# Nanobody mutations at a surface of 8-oxo-dGTP diphosphatase

The nanobody covers a surface of a Clostridiaceae 8-oxo-dGTP diphosphatase where strands, loops and helices meet, mixing nonpolar side chains with acidic ones. All structures and outcomes here are computed rather than measured, with effects on binding inferred from models of the complex.

Target sequence: MDRLIETIRRSSIQKVAAICYIVKYGKTLMLDRVKEPFSGYLVAPGGKKENNEDILSCIKREMYEETGIDIKEPELKVVTTEIGPDNYNWILYIFICDKFTGEVKESNEGKLVWVDIDRLDEERLNKIDKDLLPYVFSNKKYLIYLSYDEQKNCTIESIEELNL

Starting nanobody: QVQLVESGGGLVQAGGTLKLSCAASGSISNIVMMAWYRQAPGKQRELVASIILGRRISYADSVKGRFTISKDNAENTLYLRMNSLKPEDTAVYYCKALLLRSSKFRNYWGQGTQVTVSS

Co-folded model of the target and the binder:
């Protein structure tokens, strides 16, 4: 923890992103990516926050842009602080949402597919995305600190429950 | 170890009502989803209704408006109230609990209860 905090303080640039697990009918909407670095992997839709927007506006905009869906009342589940080599410094907001309108449209980022939640840990997700599932799919909210090494291996440095 | 026991199935005339129950026992912490599935002869098992994280409810289009899923947290019992039953609803109905333990999803199923809807 202390070493992670010191690394964060030395970084001059911190980026912010949001993703959302849209859930319906025992399924969640995933993007089967065609672009590197995660070509062939399933990821929850989302993207980088722009300047001059708040995080709720960000996730709503990203969902519409990537999926064609207008989400309502997304629920924050996990906030990560992520550091790694080459000034990798991110905050990721992870939401769940079951209220939405519109129909899924095709994406230039990859193919959108509805995946059974009960098989999500068996799907082609990045290891860290799989390791975070217990914190996303829970009745609690978490702040999670992550570090990456030079081989892009991720370590969960700490997990703190948020009492919101 | 989780055990699920369904009850409430039976024979009913079209347009009738049934209420299915699923009593859950054992180590039931960290439930991600509880759900009802059904399997008609010669068909694959399909999701009928689900509750994700205790409050996020969804239904198959074929039962929306006719079926109601609910859960009694004090008794750890999942319900399915089925109104306006049709012959097409004839199936074995299964209760399912999805738990997340040690970062792995664990599926638990009941033995099923037969629902038969006559014309």
């Amino acid at each position: 923890m202390d070493r992670l905090i010191e690394t964060i303080r030395r970084s001059s640039i911190q980026k912010v992103a949001a993703i959302c697990y849209i859930v319906k009918y025992g399924k969640t909407l995933m993007l089967d990516r065609v672009k590197e670095p995660f070509s062939g992997y399933l990821v929850a839709p989302g993207g980088k926050k722009e300047n001059n927007e708040d995080i709720l506006s960000c996730i709503k905009r990203e969902m519409y842009e990537e999926t064609g869906i207008d989400i309502k009342e997304p629920e924050l589940k996990v906030v990560t602080t992520e550091i790694g080599p080459d000034n990798y410094n991110w905050i990721l907001y992870i939401f769940i949402c079951d209220k939405f309108t519109g129909e899924v449209k095709e994406s230039n980022e990859g193919k959108l597919v509805w995946v059974d939640i009960d098989r999500l840990d068996e799907e082609r997700l990045n290891k860290i995305d799989k390791d975070l599932l217990p914190y996303v799919f829970s009745n609690k909210k978490y702040l999670i600190y992550l570090s990456y090494d030079e081989q892009k291996n991720c370590t969960i440095e700490s997990i703190e429950e948020l009492n919101l | 170890q989780v055990q699920l026991v369904e009850s409430g199935g039976g024979l009913v005339q079209a347009g009738g009502t049934l209420k299915l129950s699923c009593a859950a026992s054992g180590s039931i912490s960290n439930i991600v989803m509880m759900a009802w599935y059904r399997q008609a002869p010669g068909k694959q098992r399909e999701l009928v209704a689900s509750i994700i994280l205790g409050r996020r409810i969804s239904y198959a289009d074929s039962v929306k408006g006719r079926f109601t899923i609910s859960k009694d947290n004090a008794e750890n019992t999942l319900y399915l109230r089925m109104n306006s039953l049709k012959p097409e609803d004839t199936a074995v109905y299964y209760c399912k609990a999805l738990l997340l333990r040690s970062s792995k999803f664990r599926n638990y199923w009941g033995q099923g209860t037969q629902v038969t809807v006559s014309s």

Numbering is sequential along each chain and follows no antibody scheme. Every mutation is in the nanobody. Each mutant is made from and compared with the baseline, the best design up to that point.

## 1. p.Val32Phe and p.Arg56Asn

Val32 in CDR1 rests against target Phe137. Arg56 in CDR2 forms salt bridges with target Glu75 and Asp98 and lies along Ile96. The pair is predicted to be strongly deleterious, and no reliable binding mode emerges. Asparagine is short and uncharged, while phenylalanine may crowd the target's ring, so either could be responsible.

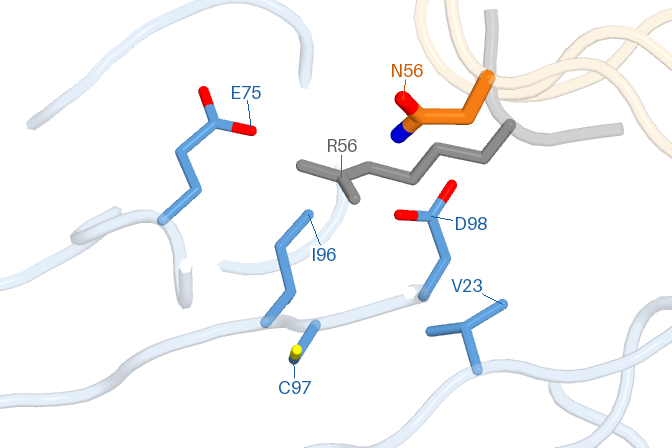
The p.Arg56Asn site near target Glu75, Ile96 and Asp98, with the old side chain in gray, the new one in orange and target residues in blue. The close-ups each come from a single predicted structure, whose polar contacts are dashed; the description keeps to bonds found in a majority of the models.

## 2. p.Leu53Tyr and p.Ser58Val

In CDR2, Leu53 contacts target Phe137 and Ser138, and Ser58 hydrogen-bonds to the backbone of target Tyr25. The mutant comes out far behind in the prediction, with its placement uncertain. Valine lacks the hydroxyl for that bond, and tyrosine may be too large for the leucine's site.

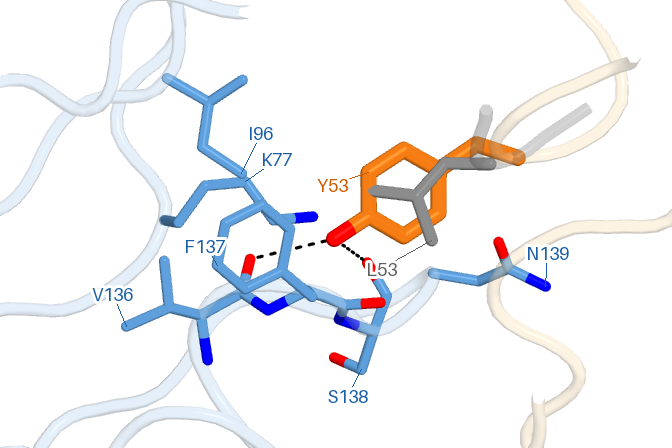
Position 53 in p.Leu53Tyr, beside target Phe137, Ser138 and Asn139.

## 3. p.Arg55Tyr and p.Phe105Met

Arg55 in CDR2 pairs with target Glu75. Phe105 in CDR3 touches target Ile117, Leu120, Asp121 and Leu133, and its backbone hydrogen-bonds to Asp121. Predicted affinity decreases sharply, and the model cannot settle on a complex. Losing the charge that faces Glu75 is a plausible cause, though flexible methionine may also fill the nonpolar site less well.

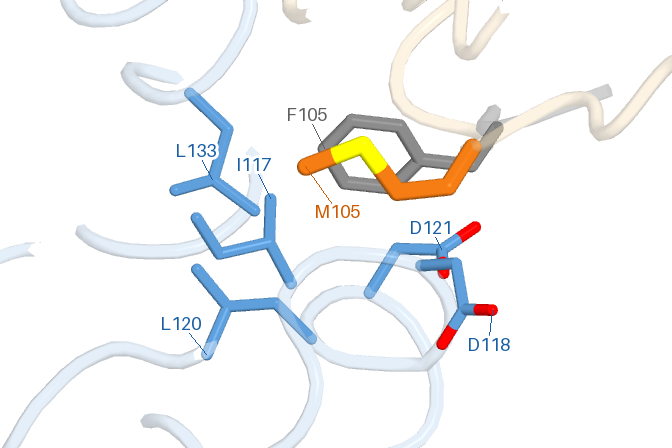
The p.Phe105Met site among target Ile117, Leu120, Asp121 and Leu133.

## 4. p.Ile52Leu and p.Arg56Phe

Ile52 in CDR2 contacts target Val23, while Arg56 bridges target Glu75 and Asp98 and touches Ile96. These mutations are predicted to stabilize the complex, and both enter the baseline.

Leu52 keeps Val23 and also reaches target Ile117. Phe56 gives up both salt bridges but stays against Ile96 and Asp98. Nanobody Met33 now meets target Gly26, and Arg55 hydrogen-bonds to target Asn139 while approaching the like-charged Lys77. Nanobody Lys96 fits less closely against target Asp118. Better nonpolar coverage probably drives the gain, and the salt bridges at position 56 appear dispensable.

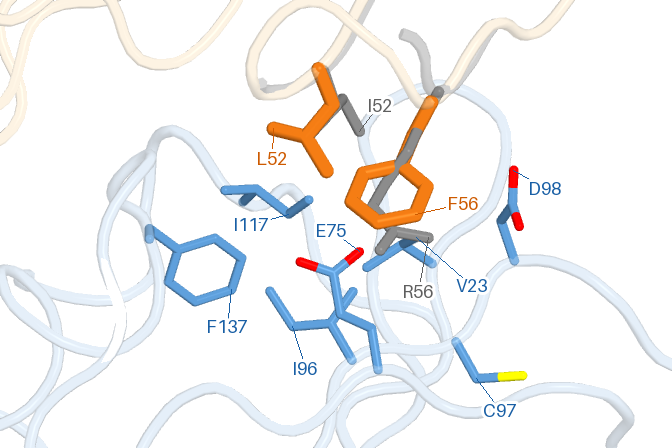
Mutations p.Ile52Leu and p.Arg56Phe with target Val23, Ile96, Asp98 and Ile117.

## 5. p.Ser50Arg and p.Tyr59Asn

In CDR2, Ser50 grazes target Tyr25 and Gly26, and Tyr59 makes a backbone hydrogen bond to Tyr25. The predicted effect is strongly negative, with no dependable docked arrangement. Arginine may not fit so close to the target loop. Asparagine could still make a backbone bond, but removing the ring may unsettle this part of the nanobody.

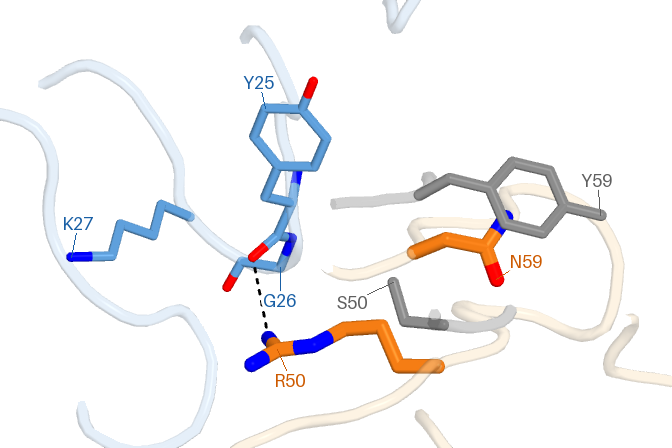
Mutations p.Ser50Arg and p.Tyr59Asn beside target Tyr25, Gly26 and Lys27.

## 6. p.Gly54Asp and p.Phe56Tyr

Gly54 in CDR2 has no consistent target contact, and Phe56 lies against target Ile96 and Asp98. The mutant comes out ahead in the prediction and becomes the baseline.

Tyr56 retains the ring contacts and adds a hydrogen bond to target Glu75, whereas Asp54 only brushes target Asn139. Nanobody Arg55 settles against Glu75, losing both its Asn139 bond and its unfavorable proximity to target Lys77. Tyrosine seems suited to a site with a nonpolar residue beside an acid, although the two mutations' contributions cannot be separated.

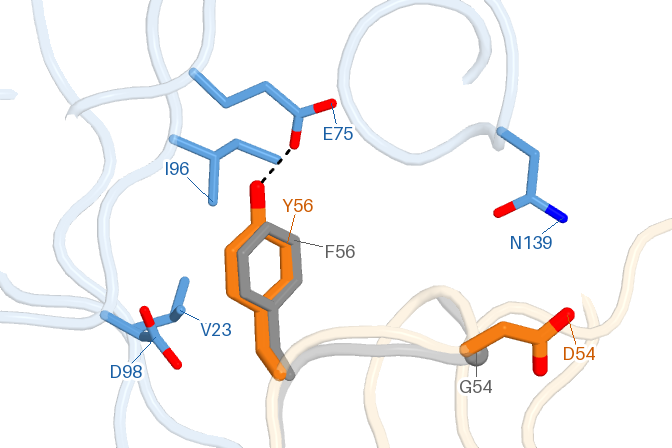
Mutations p.Gly54Asp and p.Phe56Tyr with target Glu75, Ile96, Asp98 and Asn139.

## 7. p.Leu100Phe and p.Phe105Leu

In this baseline's CDR3, Leu100 touches target Pro134. Phe105 contacts target Asp118 and Asp121, with its backbone bonded to the latter. Predicted affinity increases, and both mutations are carried forward.

Phe100 spans target Leu133 and Pro134. Leu105 keeps the backbone bond and lies against target Arg119, Leu120 and Asp121, while nanobody Asn107 gains a hydrogen bond to the Asp118 backbone. Moving the aromatic bulk to position 100 may let the loop fit both helical patches better.

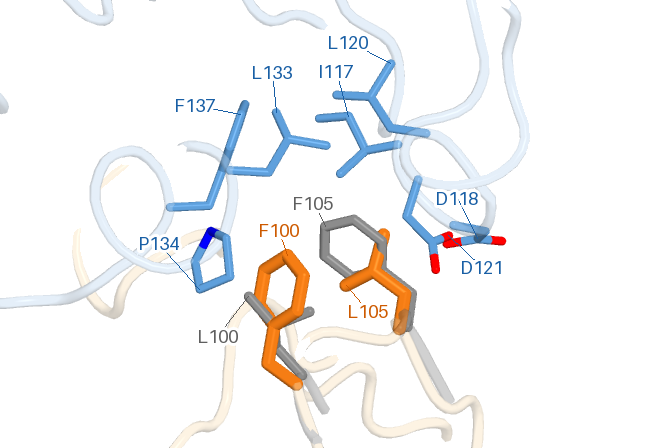
Mutations p.Leu100Phe and p.Phe105Leu with target Leu120, Asp121, Leu133 and Pro134.

## 8. p.Leu105Asn and p.Asn107Glu

Leu105 covers target Arg119 through Asp121, and Asn107 in CDR3 touches target Asp118 and bonds to its backbone. The pair is predicted to destabilize the complex severely.

Asn105 adds hydrogen bonds to Asp121 and the Asp118 backbone but leaves Arg119 and Leu120. Glu107 puts a negative charge beside Asp118. Target Phe137 trades nanobody Val32 for Leu52 and Phe100, and Leu52 leaves target Ile117. Repulsion and lost nonpolar contact probably outweigh the new bonds.

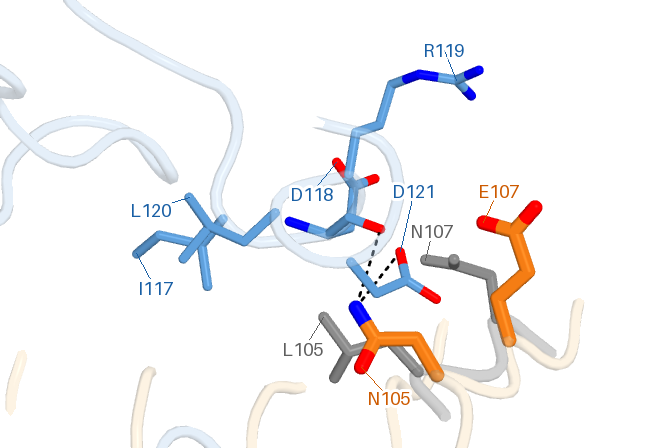
Mutations p.Leu105Asn and p.Asn107Glu along target Asp118, Arg119, Leu120 and Asp121.

## 9. p.Ile28Leu and p.Arg55Lys

Ile28 in CDR1 makes no lasting target contact, while Arg55 lies against target Glu75 in a salt bridge. The change is predicted to be neutral, and the baseline stands. Leu28 also stays clear of the target. Lys55 keeps the bridge with less close contact, suggesting that positive charge matters more here than the particular side chain.

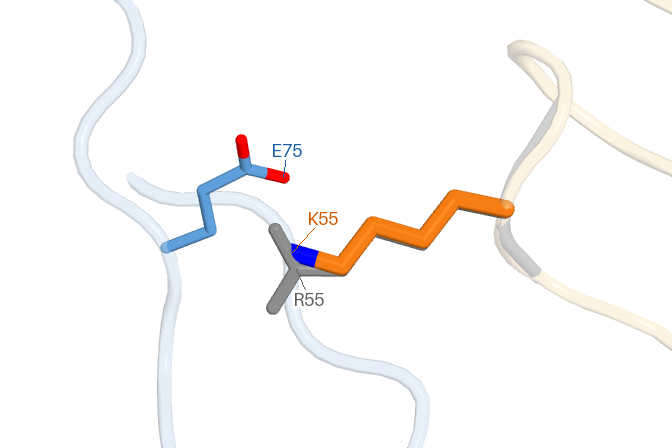
The p.Arg55Lys site facing target Glu75.

## 10. p.Lys96Arg and p.Asn107Tyr

Both CDR3 residues engage target Asp118, Lys96 through a salt bridge and Asn107 through close contact and a hydrogen bond to its backbone. The mutant comes out behind in the prediction.

Arg96 preserves the bridge and fits more closely, but Tyr107 disengages from the target. Nanobody Leu105 also shifts from target Arg119 to Asp118. The lost Asn107 contacts are the likelier cause, though arginine is not tested alone.

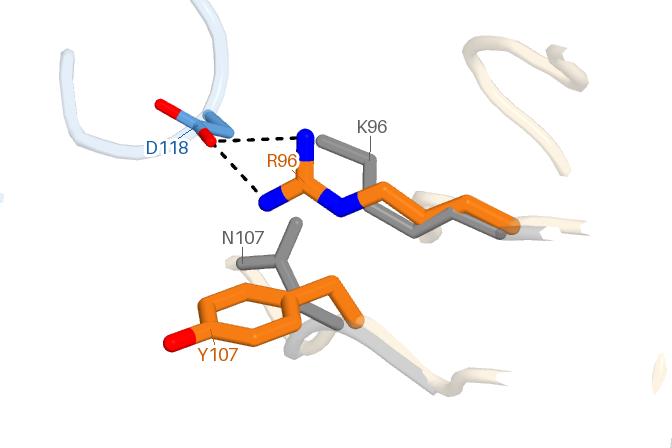
Mutations p.Lys96Arg and p.Asn107Tyr around target Asp118.

## 11. p.Leu53Phe and p.Ser58Lys

Leu53 sits against target Phe137 and Ser138, and Ser58 touches target Tyr25 and bonds to its backbone. The predicted effect is strongly negative, and no trustworthy complex results. As in mutant 2, a ring at 53 accompanies loss of the serine at 58. One or both sites may have little spare room, but neither mutant shows which.

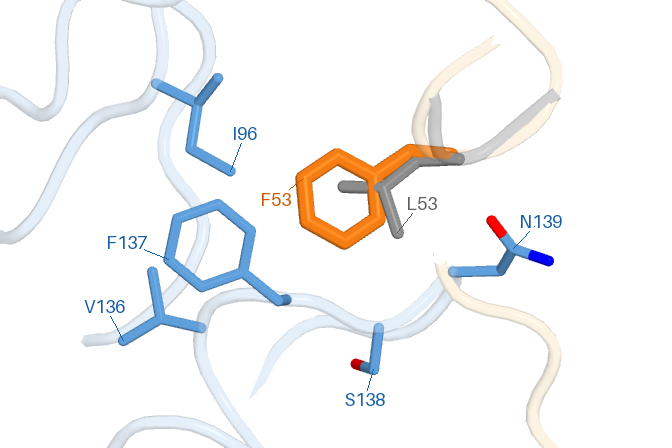
Mutation p.Leu53Phe laid onto the earlier design's pose, near target Phe137 and Ser138.

## 12. p.Arg55Gly and p.Tyr56Phe

Arg55 forms a salt bridge with target Glu75. Tyr56 hydrogen-bonds to the same acid and contacts target Ile96 and Asp98. Predicted affinity falls steeply, leaving the binding mode unresolved. The mutant removes both polar links to Glu75. Because an earlier baseline accommodates Phe56, suspicion falls mainly on Gly55, which loses the charge and may loosen the loop.

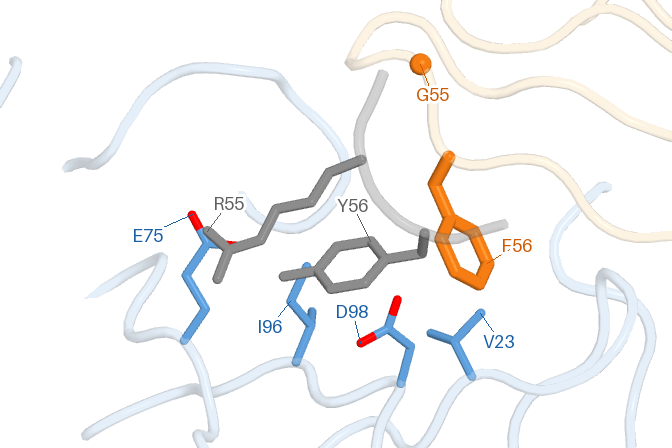
Mutations p.Arg55Gly and p.Tyr56Phe with target Glu75, Ile96 and Asp98.

## 13. p.Leu52Ser and p.Asn107Arg

Leu52 contacts target Val23 and Ile117, and Asn107 rests on target Asp118, bonded to its backbone. Together the mutations are predicted to be highly deleterious.

Ser52 loses both nonpolar partners. Arg107 retains the asparagine's contacts and adds salt bridges to target Asp118 and Glu122, but it approaches the positive Arg119. Exposed charge pairs probably cannot repay the lost leucine contacts, and the repulsion may add to the cost.

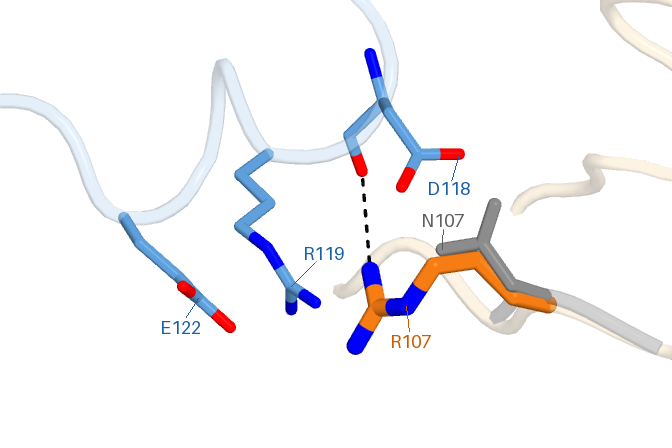
The p.Asn107Arg site near target Asp118, Arg119 and Glu122.

## 14. p.Ile31Leu and p.Ser103Gly

Ile31 in CDR1 has no persistent target partner, and Ser103 in CDR3 only skims target Asp121 and Pro134. Predicted affinity is essentially unchanged, so neither mutation is kept. Leu31 remains out of contact and Gly103 makes the same glancing approach, consistent with both positions being peripheral.

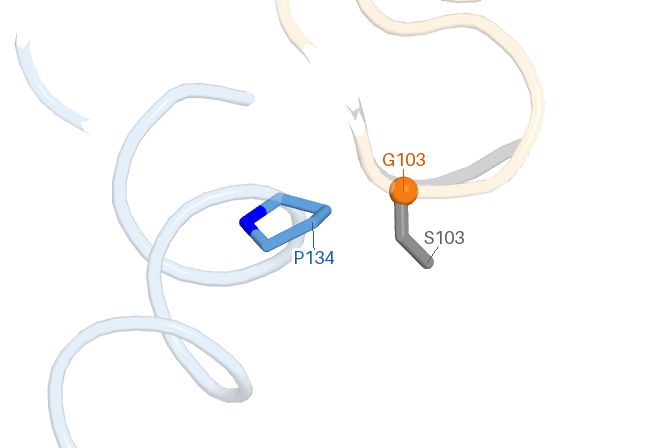
The p.Ser103Gly site near target Pro134.

## 15. p.Ser50Gly and p.Leu105Ile

Ser50 lightly touches target Gly26. Leu105 contacts target Arg119, Leu120 and Asp121, with a backbone bond to Asp121. The mutant is predicted to destabilize the complex.

Gly50 loses its slight contact, and Ile105 keeps the bond but exchanges Arg119 for Asp118. Nanobody Leu52 moves from target Ile117 to Phe137, and Lys96 draws closer to Asp118. Isoleucine's branching near the backbone or glycine's flexibility may disturb the fit.

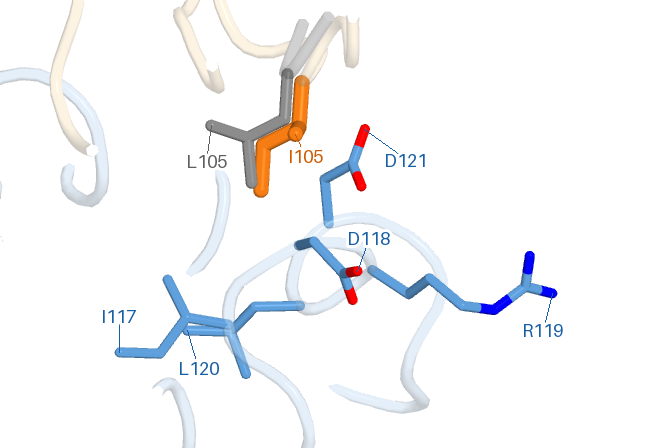
The p.Leu105Ile site with target Asp118, Arg119, Leu120 and Asp121.

## 16. p.Met33His and p.Lys104Tyr

Met33 in CDR1 makes marginal contact with target Gly26 and Asp118, as does Lys104 in CDR3 with target Asp121. The mutant comes out far behind in the prediction.

His33 and Tyr104 keep those faint contacts, and Tyr104 also brushes target Lys130. Elsewhere, nanobody Val32 loses target Phe137, and Leu105 loses target Arg119. The mutated residues' own contacts do not explain so large a drop, which may reflect changes in loop shape.

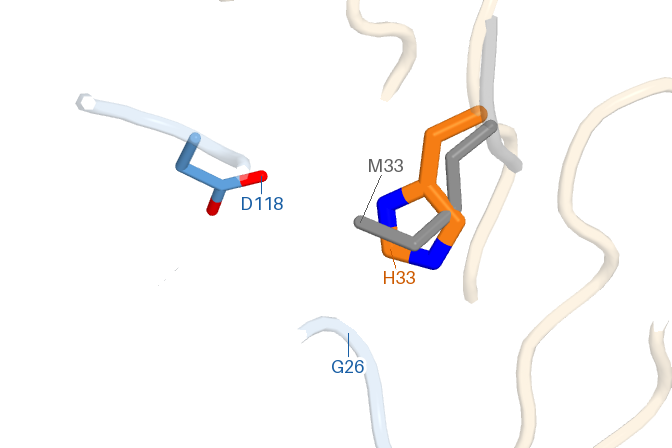
The p.Met33His site near target Gly26 and Asp118.

## Final design

The best design overall is mutant 7, which differs from the start by p.Ile52Leu, p.Gly54Asp, p.Arg56Tyr, p.Leu100Phe and p.Phe105Leu. It comes out far ahead of the starting nanobody in the prediction, with a confidently modelled interface.

Final sequence: QVQLVESGGGLVQAGGTLKLSCAASGSISNIVMMAWYRQAPGKQRELVASILLDRYISYADSVKGRFTISKDNAENTLYLRMNSLKPEDTAVYYCKALLFRSSKLRNYWGQGTQVTVSS

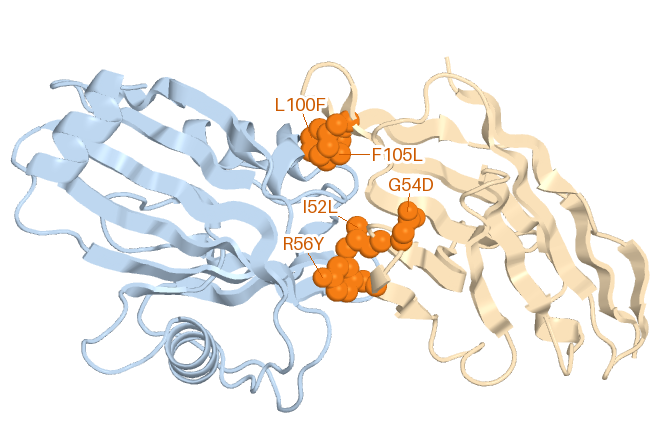
The whole final complex, with the target in pale blue, the nanobody in pale orange and side chains that differ from the start as orange spheres.

## What the predictions favor at this surface

Every mutant carries two mutations, so preferences at single positions remain inferences.

In CDR2, the predictions favor leucine at 52 to span target Val23 and Ile117. They also favor a positive residue, arginine or lysine, at 55 for target Glu75, and an aromatic ring at 56 over target Ile96, preferably tyrosine, which also bonds to Glu75. Compact nonpolar Val32 and Leu53 cover target Phe137. Ser58 and framework Leu47 hydrogen-bond to target Tyr25, with Ala60 alongside.

In CDR3, the favored arrangement has phenylalanine at 100 against target Leu133 and Pro134, and leucine at 105 against target Leu120, with its backbone bonded to Asp121. Nanobody Lys96, Leu98 and Asn107 surround target Asp118 with a charge, a nonpolar contact and a hydrogen bond.

The predictions disfavor mutants that remove the charge at 55, put polar residues at 52 or 105, or place an acid beside target Asp118. Rings at 53 paired with loss of Ser58 also fare poorly, as do the tested changes at 50 and 107 and the pair at 33 and 104. The substitutions at 28, 31 and 103 appear tolerated. Overall, the models favor well-fitted nonpolar contact supported by a few polar anchors, and extra hydrogen bonds or salt bridges do not appear to compensate for losing it.